User: The target is large ribosomal subunit protein eL18 from an unclassified Candidatus Micrarchaeota, possibly a single domain of it: MVKKGPENIQTRKLAANLEATGRKNKSGLWERVASILNKPSRSRCEVNLDRLDKITKEGDTAVVAGKILGNGALTHKLTIAYWKASASALEKIKASGSKAMTLAEMAEKNPKGSKTILVK

The starting nanobody, numbered sequentially along its chain, is: QVQLVESGGGLVQAGGSLRLSCAASGSDFDLLNFGWYRQAPGKQRELVAAIDTDGGTNYADSVKGRFTLSRDNAKNTVYLQMNSLKPEDTAVYYCNVMTSRDYWGQGTQVTVSS

Structure prediction before any mutation:
Amino acid sequence: MVKKGPENIQTRKLAANLEATGRKNKSGLWERVASILNKPSRSRCEVNLDRLDKITKEGDTAVVAGKILGNGALTHKLTIAYWKASASALEKIKASGSKAMTLAEMAEKNPKGSKTILVK
Amino acid sequence: QVQLVESGGGLVQAGGSLRLSCAASGSDFDLLNFGWYRQAPGKQRELVAAIDTDGGTNYADSVKGRFTLSRDNAKNTVYLQMNSLKPEDTAVYYCNVMTSRDYWGQGTQVTVSS
Repeated sequence: MVKKGPENIQTRKLAANLEATGRKNKSGLWERVASILNKPSRSRCEVNLDRLDKITKEGDTAVVAGKILGNGALTHKLTIAYWKASASALEKIKASGSKAMTLAEMAEKNPKGSKTILVK
Repeated sequence: QVQLVESGGGLVQAGGSLRLSCAASGSDFDLLNFGWYRQAPGKQRELVAAIDTDGGTNYADSVKGRFTLSRDNAKNTVYLQMNSLKPEDTAVYYCNVMTSRDYWGQGTQVTVSS
């Protein structure tokens, strides 16, 4: 059963906004992120900082269609957009000099989704 | 855009308590992470406590066991309960949305007298 409450409603609104952004701007990235967010939450990735660090390089922009967990560290600076992040993950991201923002904020700044790495 | 208003600061004697509030408006509060930072005179701004969207918290070692961070999504407000206050807790306390950009409040002064 899908859990009901404000959190689920806000995630549905986010997904709808990203889908609209993707269609308006012909962005496969945002349509794909919206598709992932419309699935049950257990289908969304949970990625630790160690994995995020491994698959990225200095200066990359990562779009995480899921939750960032705090195990490990970042060894280079990233720009990261995410659905959710644990408090410990956000502390480590900020301490590394990386930028963290919501998926909605990234879609406003980069509506085409150009030059991003999708992490699912 | 998110607007943040801090309140609850003041003058208190060592051992006392204060509760700081951060009222947020604008964006989707339920999807945002929040942190309290502080800046003492002559020092850099430091993270004191952070809370994620699921209510998970993280605290600086210097405040663990004394400060409690909570959020009330119905009221779009984040609270920092500060107990057993020490003179070294004296600082301007700032609420921040933990994103890439400067959604800072104006700050609220906490002064702990010895």

Reply: Every structure and binding outcome here is a computed prediction, not a measurement.

User: Is p.Thr53Ile, in the nanobody's CDR2, predicted to be a gain-of-affinity replacement?

Reply: No, predicted affinity falls. Neither version can be placed reliably on the target, so the comparison is uncertain and no contact explains it. The starting design remains the baseline.

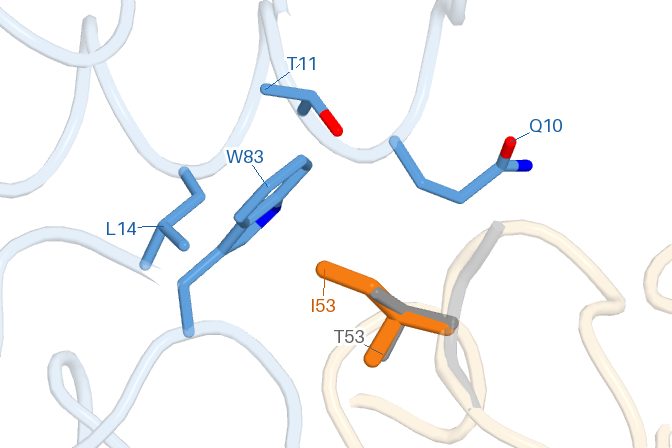
p.Thr53Ile near target Gln10, Leu14 and Trp83, with the old binder overlaid on the new pose (old side chain gray, new orange, target residues blue). The close-ups each come from a single predicted structure, whose polar contacts are dashed; the text goes by what most predictions agree on, which may be fewer bonds.

User: Does p.Met98Gln, in CDR3, leave predicted binding intact?

Reply: Yes, and predicted binding improves greatly. The nanobody now takes a well-defined position, with Gln98 against Leu90 on a target helix. Glutamine keeps much of methionine's reach and adds a polar tip, which may suit a helix that also carries Glu91 and Lys94. This candidate becomes the baseline.

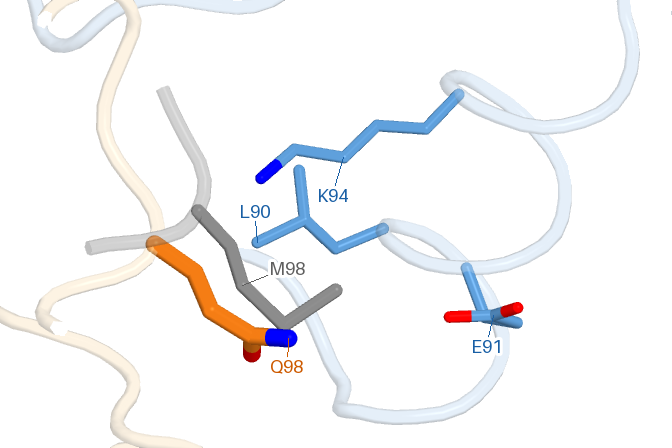
p.Met98Gln with target Leu90, Glu91 and Lys94.

User: Is modelled binding lost with p.Asp54Leu, in CDR2?

Reply: Yes, modelled binding declines steeply. Asp54 forms salt bridges with target Lys67 and Lys84. Leucine is similar in size but uncharged, and the candidate has no dependable placement, suggesting that the charge pairing helps anchor this loop.

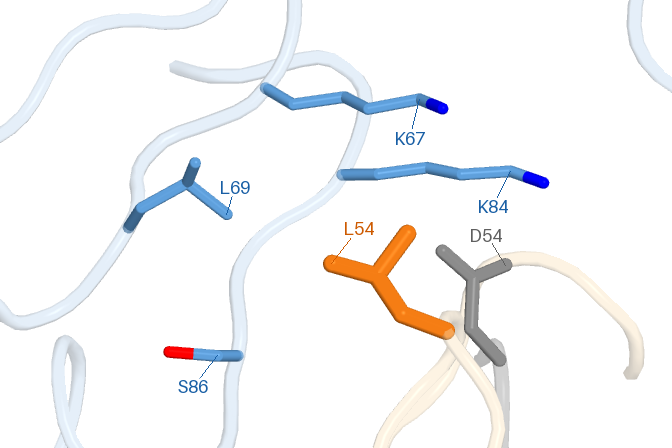
p.Asp54Leu with target Lys67, Lys84 and Ser86.

User: Does p.Leu31Val, in CDR1, reduce the binder's predicted affinity?

Reply: Yes, it reduces it sharply in the prediction. Leu31 rests against Gln10 and Leu14 on a helix near the target's N-terminus. With valine the docking becomes uncertain. Although still hydrophobic, it may be too short to reach that surface.

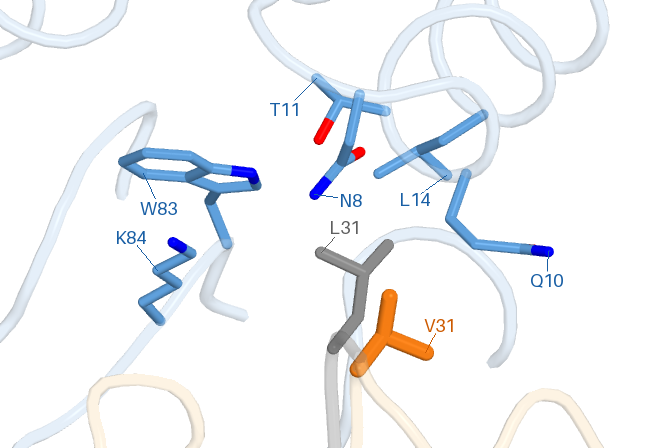
p.Leu31Val with target Gln10, Leu14 and Trp83.

User: Would ordering p.Asn58Leu, in CDR2, be expected to give me a better binder than I have now?

Reply: Yes, a better binder is predicted. Asn58 only grazes target Ala87 and Glu91, whereas leucine sits snugly against both. It probably covers the alanine's methyl group and the nonpolar stem of the glutamate. The baseline now carries Gln98 and Leu58.

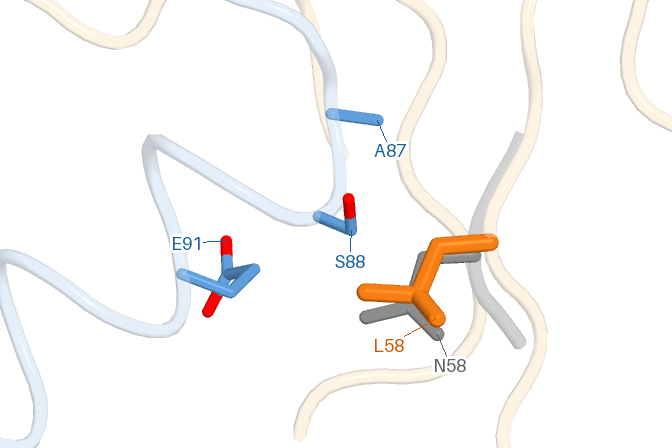
p.Asn58Leu with target Ala87, Ser88 and Glu91.

User: Does p.Gly56Asn, also in CDR2, count as a predicted gain in affinity?

Reply: No, it brings a large predicted drop. Gly56 lightly touches target Ala87, while asparagine brushes target Lys67 instead. So small a contact change hardly explains the loss. The loop may need a backbone conformation that glycine adopts most easily.

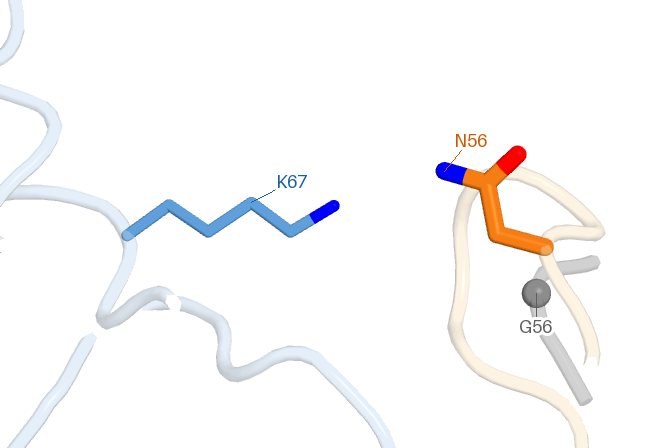
p.Gly56Asn with target Lys67.

User: With Leu58 in the baseline, does p.Asp54Leu leave modelled binding intact?

Reply: No, it impairs modelled binding, though less severely than before. Leu54 lies against target Lys67, Lys84, Ala85 and Ser86, and binder Gln98 gains a backbone hydrogen bond to target Tyr82. These contacts apparently cannot repay the lost salt bridges to the lysines.

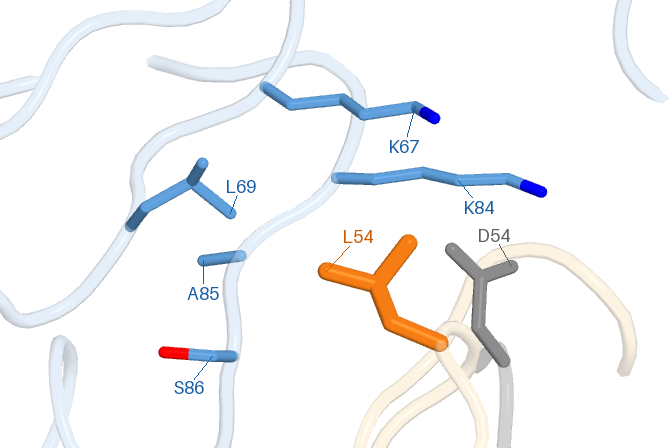
p.Asp54Leu with target Lys67, Lys84, Ala85 and Ser86.

User: Is predicted binding lost with p.Leu31Asp and p.Asn33Phe together in CDR1?

Reply: Yes, predicted binding declines heavily, and no trustworthy placement emerges. In the baseline, Leu31 meets target Gln10, while Asn33 hydrogen-bonds to the backbone of target Ala85 and leans on Leu90. Aspartate puts charge at a packing position, and phenylalanine's ring cannot make that hydrogen bond. Either or both could be responsible.

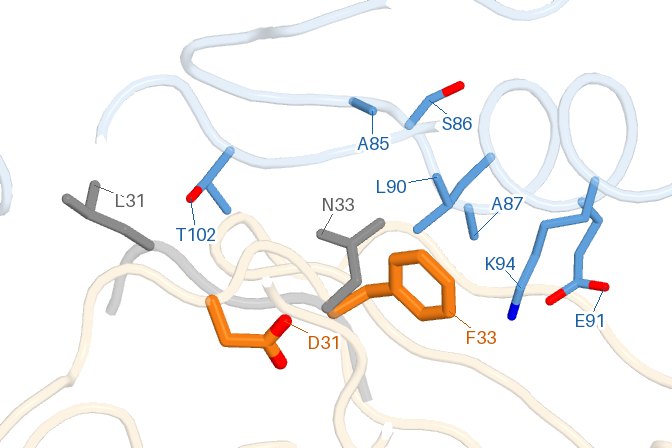
p.Leu31Asp and p.Asn33Phe, overlaid on the earlier design's pose, with target Ala85, Ser86 and Leu90.

User: Does p.Asp28Arg, in CDR1, lower the computed affinity?

Reply: No, computed affinity stays about the same. Asp28 skims target Gln10. Arginine also reaches target Leu14, Asn17 and Ala104, but all its contacts are faint. Tolerating a charge reversal suggests a peripheral position. The baseline keeps Asp28.

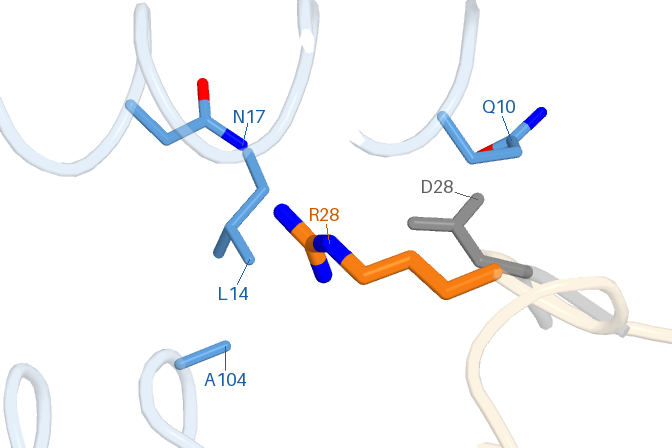
p.Asp28Arg with target Gln10, Leu14, Asn17 and Ala104.

User: Should I expect a better binder if I order p.Thr99Leu, in CDR3?

Reply: No, the prediction is a worse binder. Thr99 has marginal contact with target Ala100. Leucine presses against target Glu105, offering its charge no partner, and binder Asp54 ends up near the similarly negative target Glu7. Both could contribute.

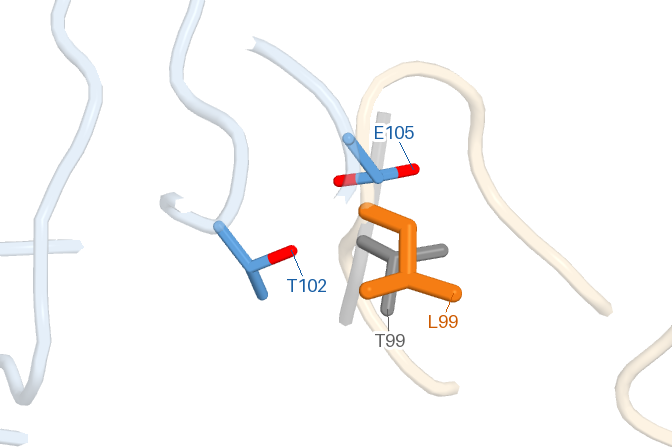
p.Thr99Leu with target Thr102 and Glu105.

User: Is p.Gly56Leu a gain-of-affinity replacement in the prediction?

Reply: No, predicted affinity drops a long way. Glycine's light contact with target Ala87 gives way to an unresolved binding position. With polar asparagine and nonpolar leucine both faring badly, the likely constraint is room or loop shape.

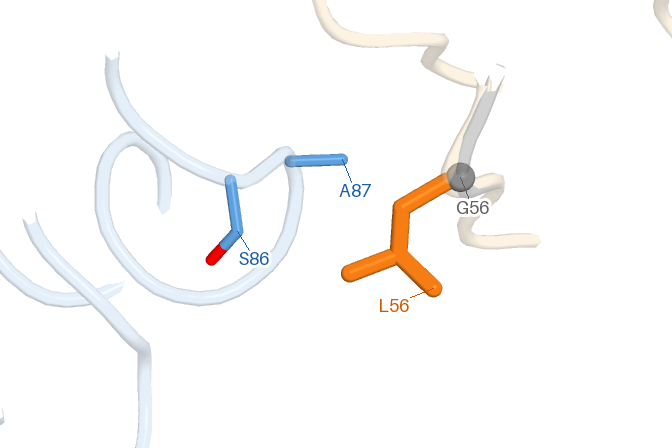
p.Gly56Leu, overlaid on the earlier design's pose, with target Ser86 and Ala87.

User: Does p.Leu58Ser preserve the predicted binding?

Reply: No, predicted binding weakens. Serine hydrogen-bonds to target Glu91, but gives up leucine's packing against Ala87 and Glu91. Binder Gln98 also loses the hydrogen bond it makes to Glu91 in this baseline. Nonpolar coverage seems worth more at position 58 than a polar link.

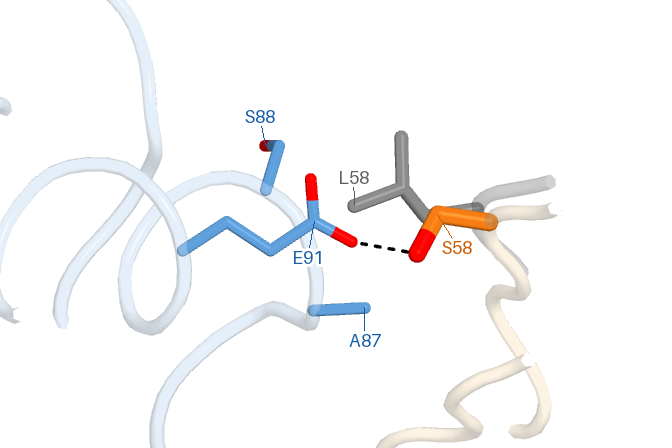
p.Leu58Ser with target Ala87, Ser88 and Glu91.

User: Is computed binding lost with p.Asn33Gln alone?

Reply: Yes, computed binding falls drastically, and the placement is no longer reliable. Glutamine keeps the amide but adds a methylene. Asparagine's hydrogen bond to the target's Ala85 backbone, and its fit against Leu90, probably depend on the shorter length.

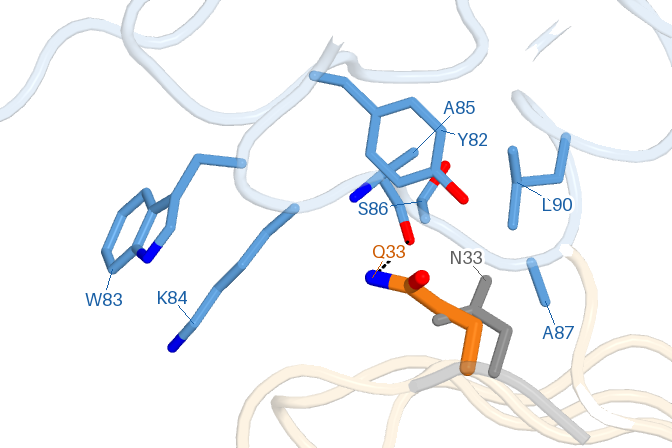
p.Asn33Gln with target Ala85, Ser86 and Leu90.

User: Do p.Asp30Ser in CDR1 and p.Thr99His in CDR3 together reduce predicted affinity?

Reply: No, they raise predicted affinity. Asp30 lies against target Gln10, while Ser30 only brushes Pro6, Glu7 and Gln10, removing a negative charge near Glu7. Where Thr99 grazes target Ala100, His99 hydrogen-bonds to Tyr82 and Glu105 and rests on the strand residues Ala100 and Met101. Target Lys94 also gains hydrogen bonds from binder Tyr37 and, through its backbone, from binder Arg101, which lies against it.

Histidine's flat, polar ring looks suited to this mixed surface, but neither replacement is tested alone, so the credit belongs to the pair. Both join Gln98 and Leu58 in the baseline.

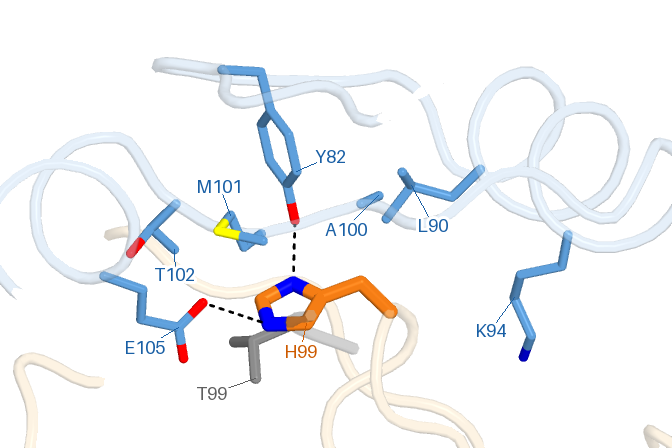
p.Thr99His, with the old binder overlaid on the new pose, and target Tyr82, Ala100, Met101 and Glu105.

User: Going by the predictions, would ordering p.Gln98Trp get me a better binder?

Reply: No, a far worse one is expected. Gln98 now nestles against target Ala87 and Leu90 and hydrogen-bonds to the Ala87 backbone, to Glu91 and, through its own backbone, to Lys94. Tryptophan trades this for packing against Leu90, Ile93, Lys94 and Ala100, and the nanobody shifts.

New hydrogen bonds link binder Asp28, Tyr37 and Asn96 to target Gln10, Glu91 and Lys94, respectively. But binder Asn33 loses its bond to Ala85, and His99 loses Tyr82 and Ala100. The bulky ring appears to dislodge other anchors.

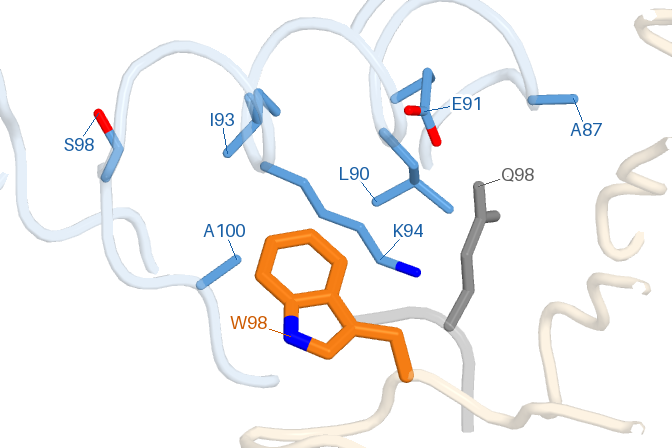
p.Gln98Trp with target Leu90, Ile93, Lys94 and Ala100.

User: Are p.His99Asn and p.Arg101Asp, together in CDR3, predicted to gain affinity?

Reply: No, they reduce predicted affinity. Asn99 hydrogen-bonds to the target's Leu90 backbone and meets Lys94, but lacks histidine's contacts with Tyr82, Ala100, Met101 and Glu105. Asp101 makes no lasting contact, despite a charge that might attract Lys94. Arginine's hold on that lysine disappears, as do the hydrogen bonds to it from binder Tyr37 and Gln98. The shorter side chains may lack reach, though their effects cannot be separated.

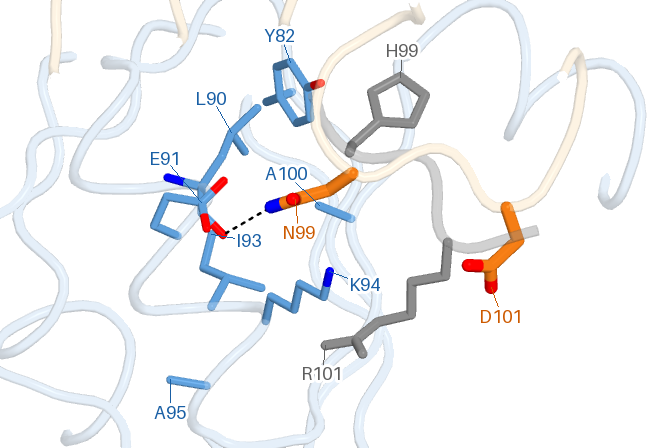
p.His99Asn and p.Arg101Asp with target Tyr82, Leu90, Lys94 and Ala100.

User: Does p.Asp52Gly, in CDR2, leave computed binding intact?

Reply: No, computed binding suffers badly, with no settled position on the target. Asp52 fits against target Ser86 and Ala87 and hydrogen-bonds to the Ala87 backbone. Aspartate suits the exposed backbone amides at the start of a helix, and glycine plausibly removes such an anchor.

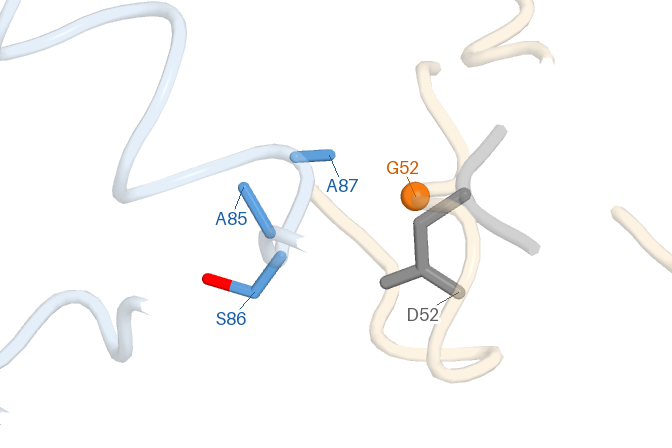
p.Asp52Gly with target Ala85, Ser86 and Ala87.

User: Is binding predicted to be lost with p.Gln98Gly?

Reply: Yes, predicted binding declines markedly. Of glutamine's contacts, only the backbone hydrogen bond to target Lys94 survives. Binder His99 gains packing against target Tyr82 and Leu90, but Leu58 comes off Ala87 and Arg101 loses its bond to the Lys94 backbone. Taken with methionine and tryptophan, this suggests a need for both glutamine's size and its amide.

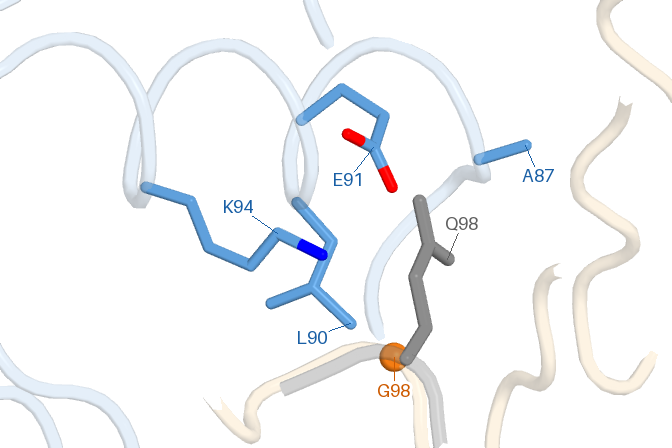
p.Gln98Gly with target Ala87, Leu90, Glu91 and Lys94.

User: Does p.Gly56Met reduce the modelled affinity?

Reply: Yes, modelled affinity falls substantially. Methionine loses glycine's slight contact with target Ala87 and finds no stable partner. Binder Asp52 swaps its Ala87 backbone bond for a salt bridge with target Lys67, and Arg101 lets go of Lys94. New contacts from binder Tyr37 to Glu91 and Leu58 to Ser88 do not compensate. Again, a side chain here seems to disturb how the loop sits.

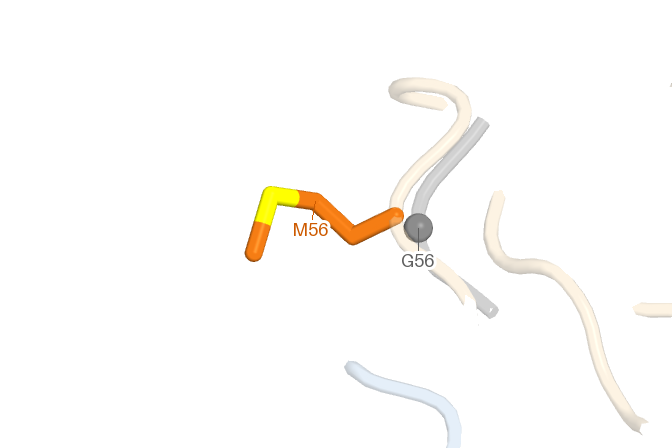
p.Gly56Met, with no target residue close enough to be drawn.

User: Which design comes out best, and what does this target want?

Reply: The best carries p.Asp30Ser, p.Asn58Leu, p.Met98Gln and p.Thr99His. It has a confidently modelled interface and is predicted to bind far better than the start: QVQLVESGGGLVQAGGSLRLSCAASGSDFSLLNFGWYRQAPGKQRELVAAIDTDGGTLYADSVKGRFTLSRDNAKNTVYLQMNSLKPEDTAVYYCNVQHSRDYWGQGTQVTVSS

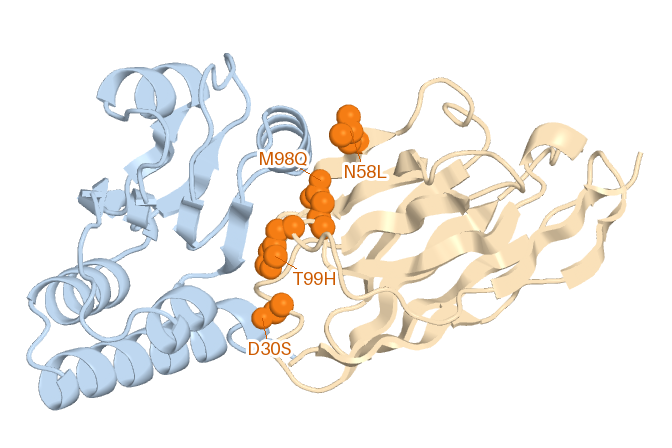
The final complex, with the target pale blue, the binder pale orange and side chains that differ from the start as orange spheres.

The predictions favor a close fit along the target helix from Ala87 to Lys94. On the binder, that means glutamine at 98 for packing and hydrogen bonds, leucine at 58 over Ala87 and Glu91, and the short polar Asn33 and Asp52 for the target backbone at Ala85 and Ala87. Binder Tyr37 and Arg101 engage Lys94, and framework Leu47 rests against Glu91.

Around this core, they favor Asp54's negative charge facing target Lys67 and Lys84, Leu31's nonpolar reach toward Gln10 and Leu14, and His99 bridging Tyr82 and Glu105, the last supported in combination with Ser30. Binder position 28 tolerates either charge.

They argue against adding a side chain at binder position 56, lengthening 33, shortening 31 or 52, putting leucine at 54 or 99, and making 98 bulky or bare. New contacts tend not to pay when they displace these anchors.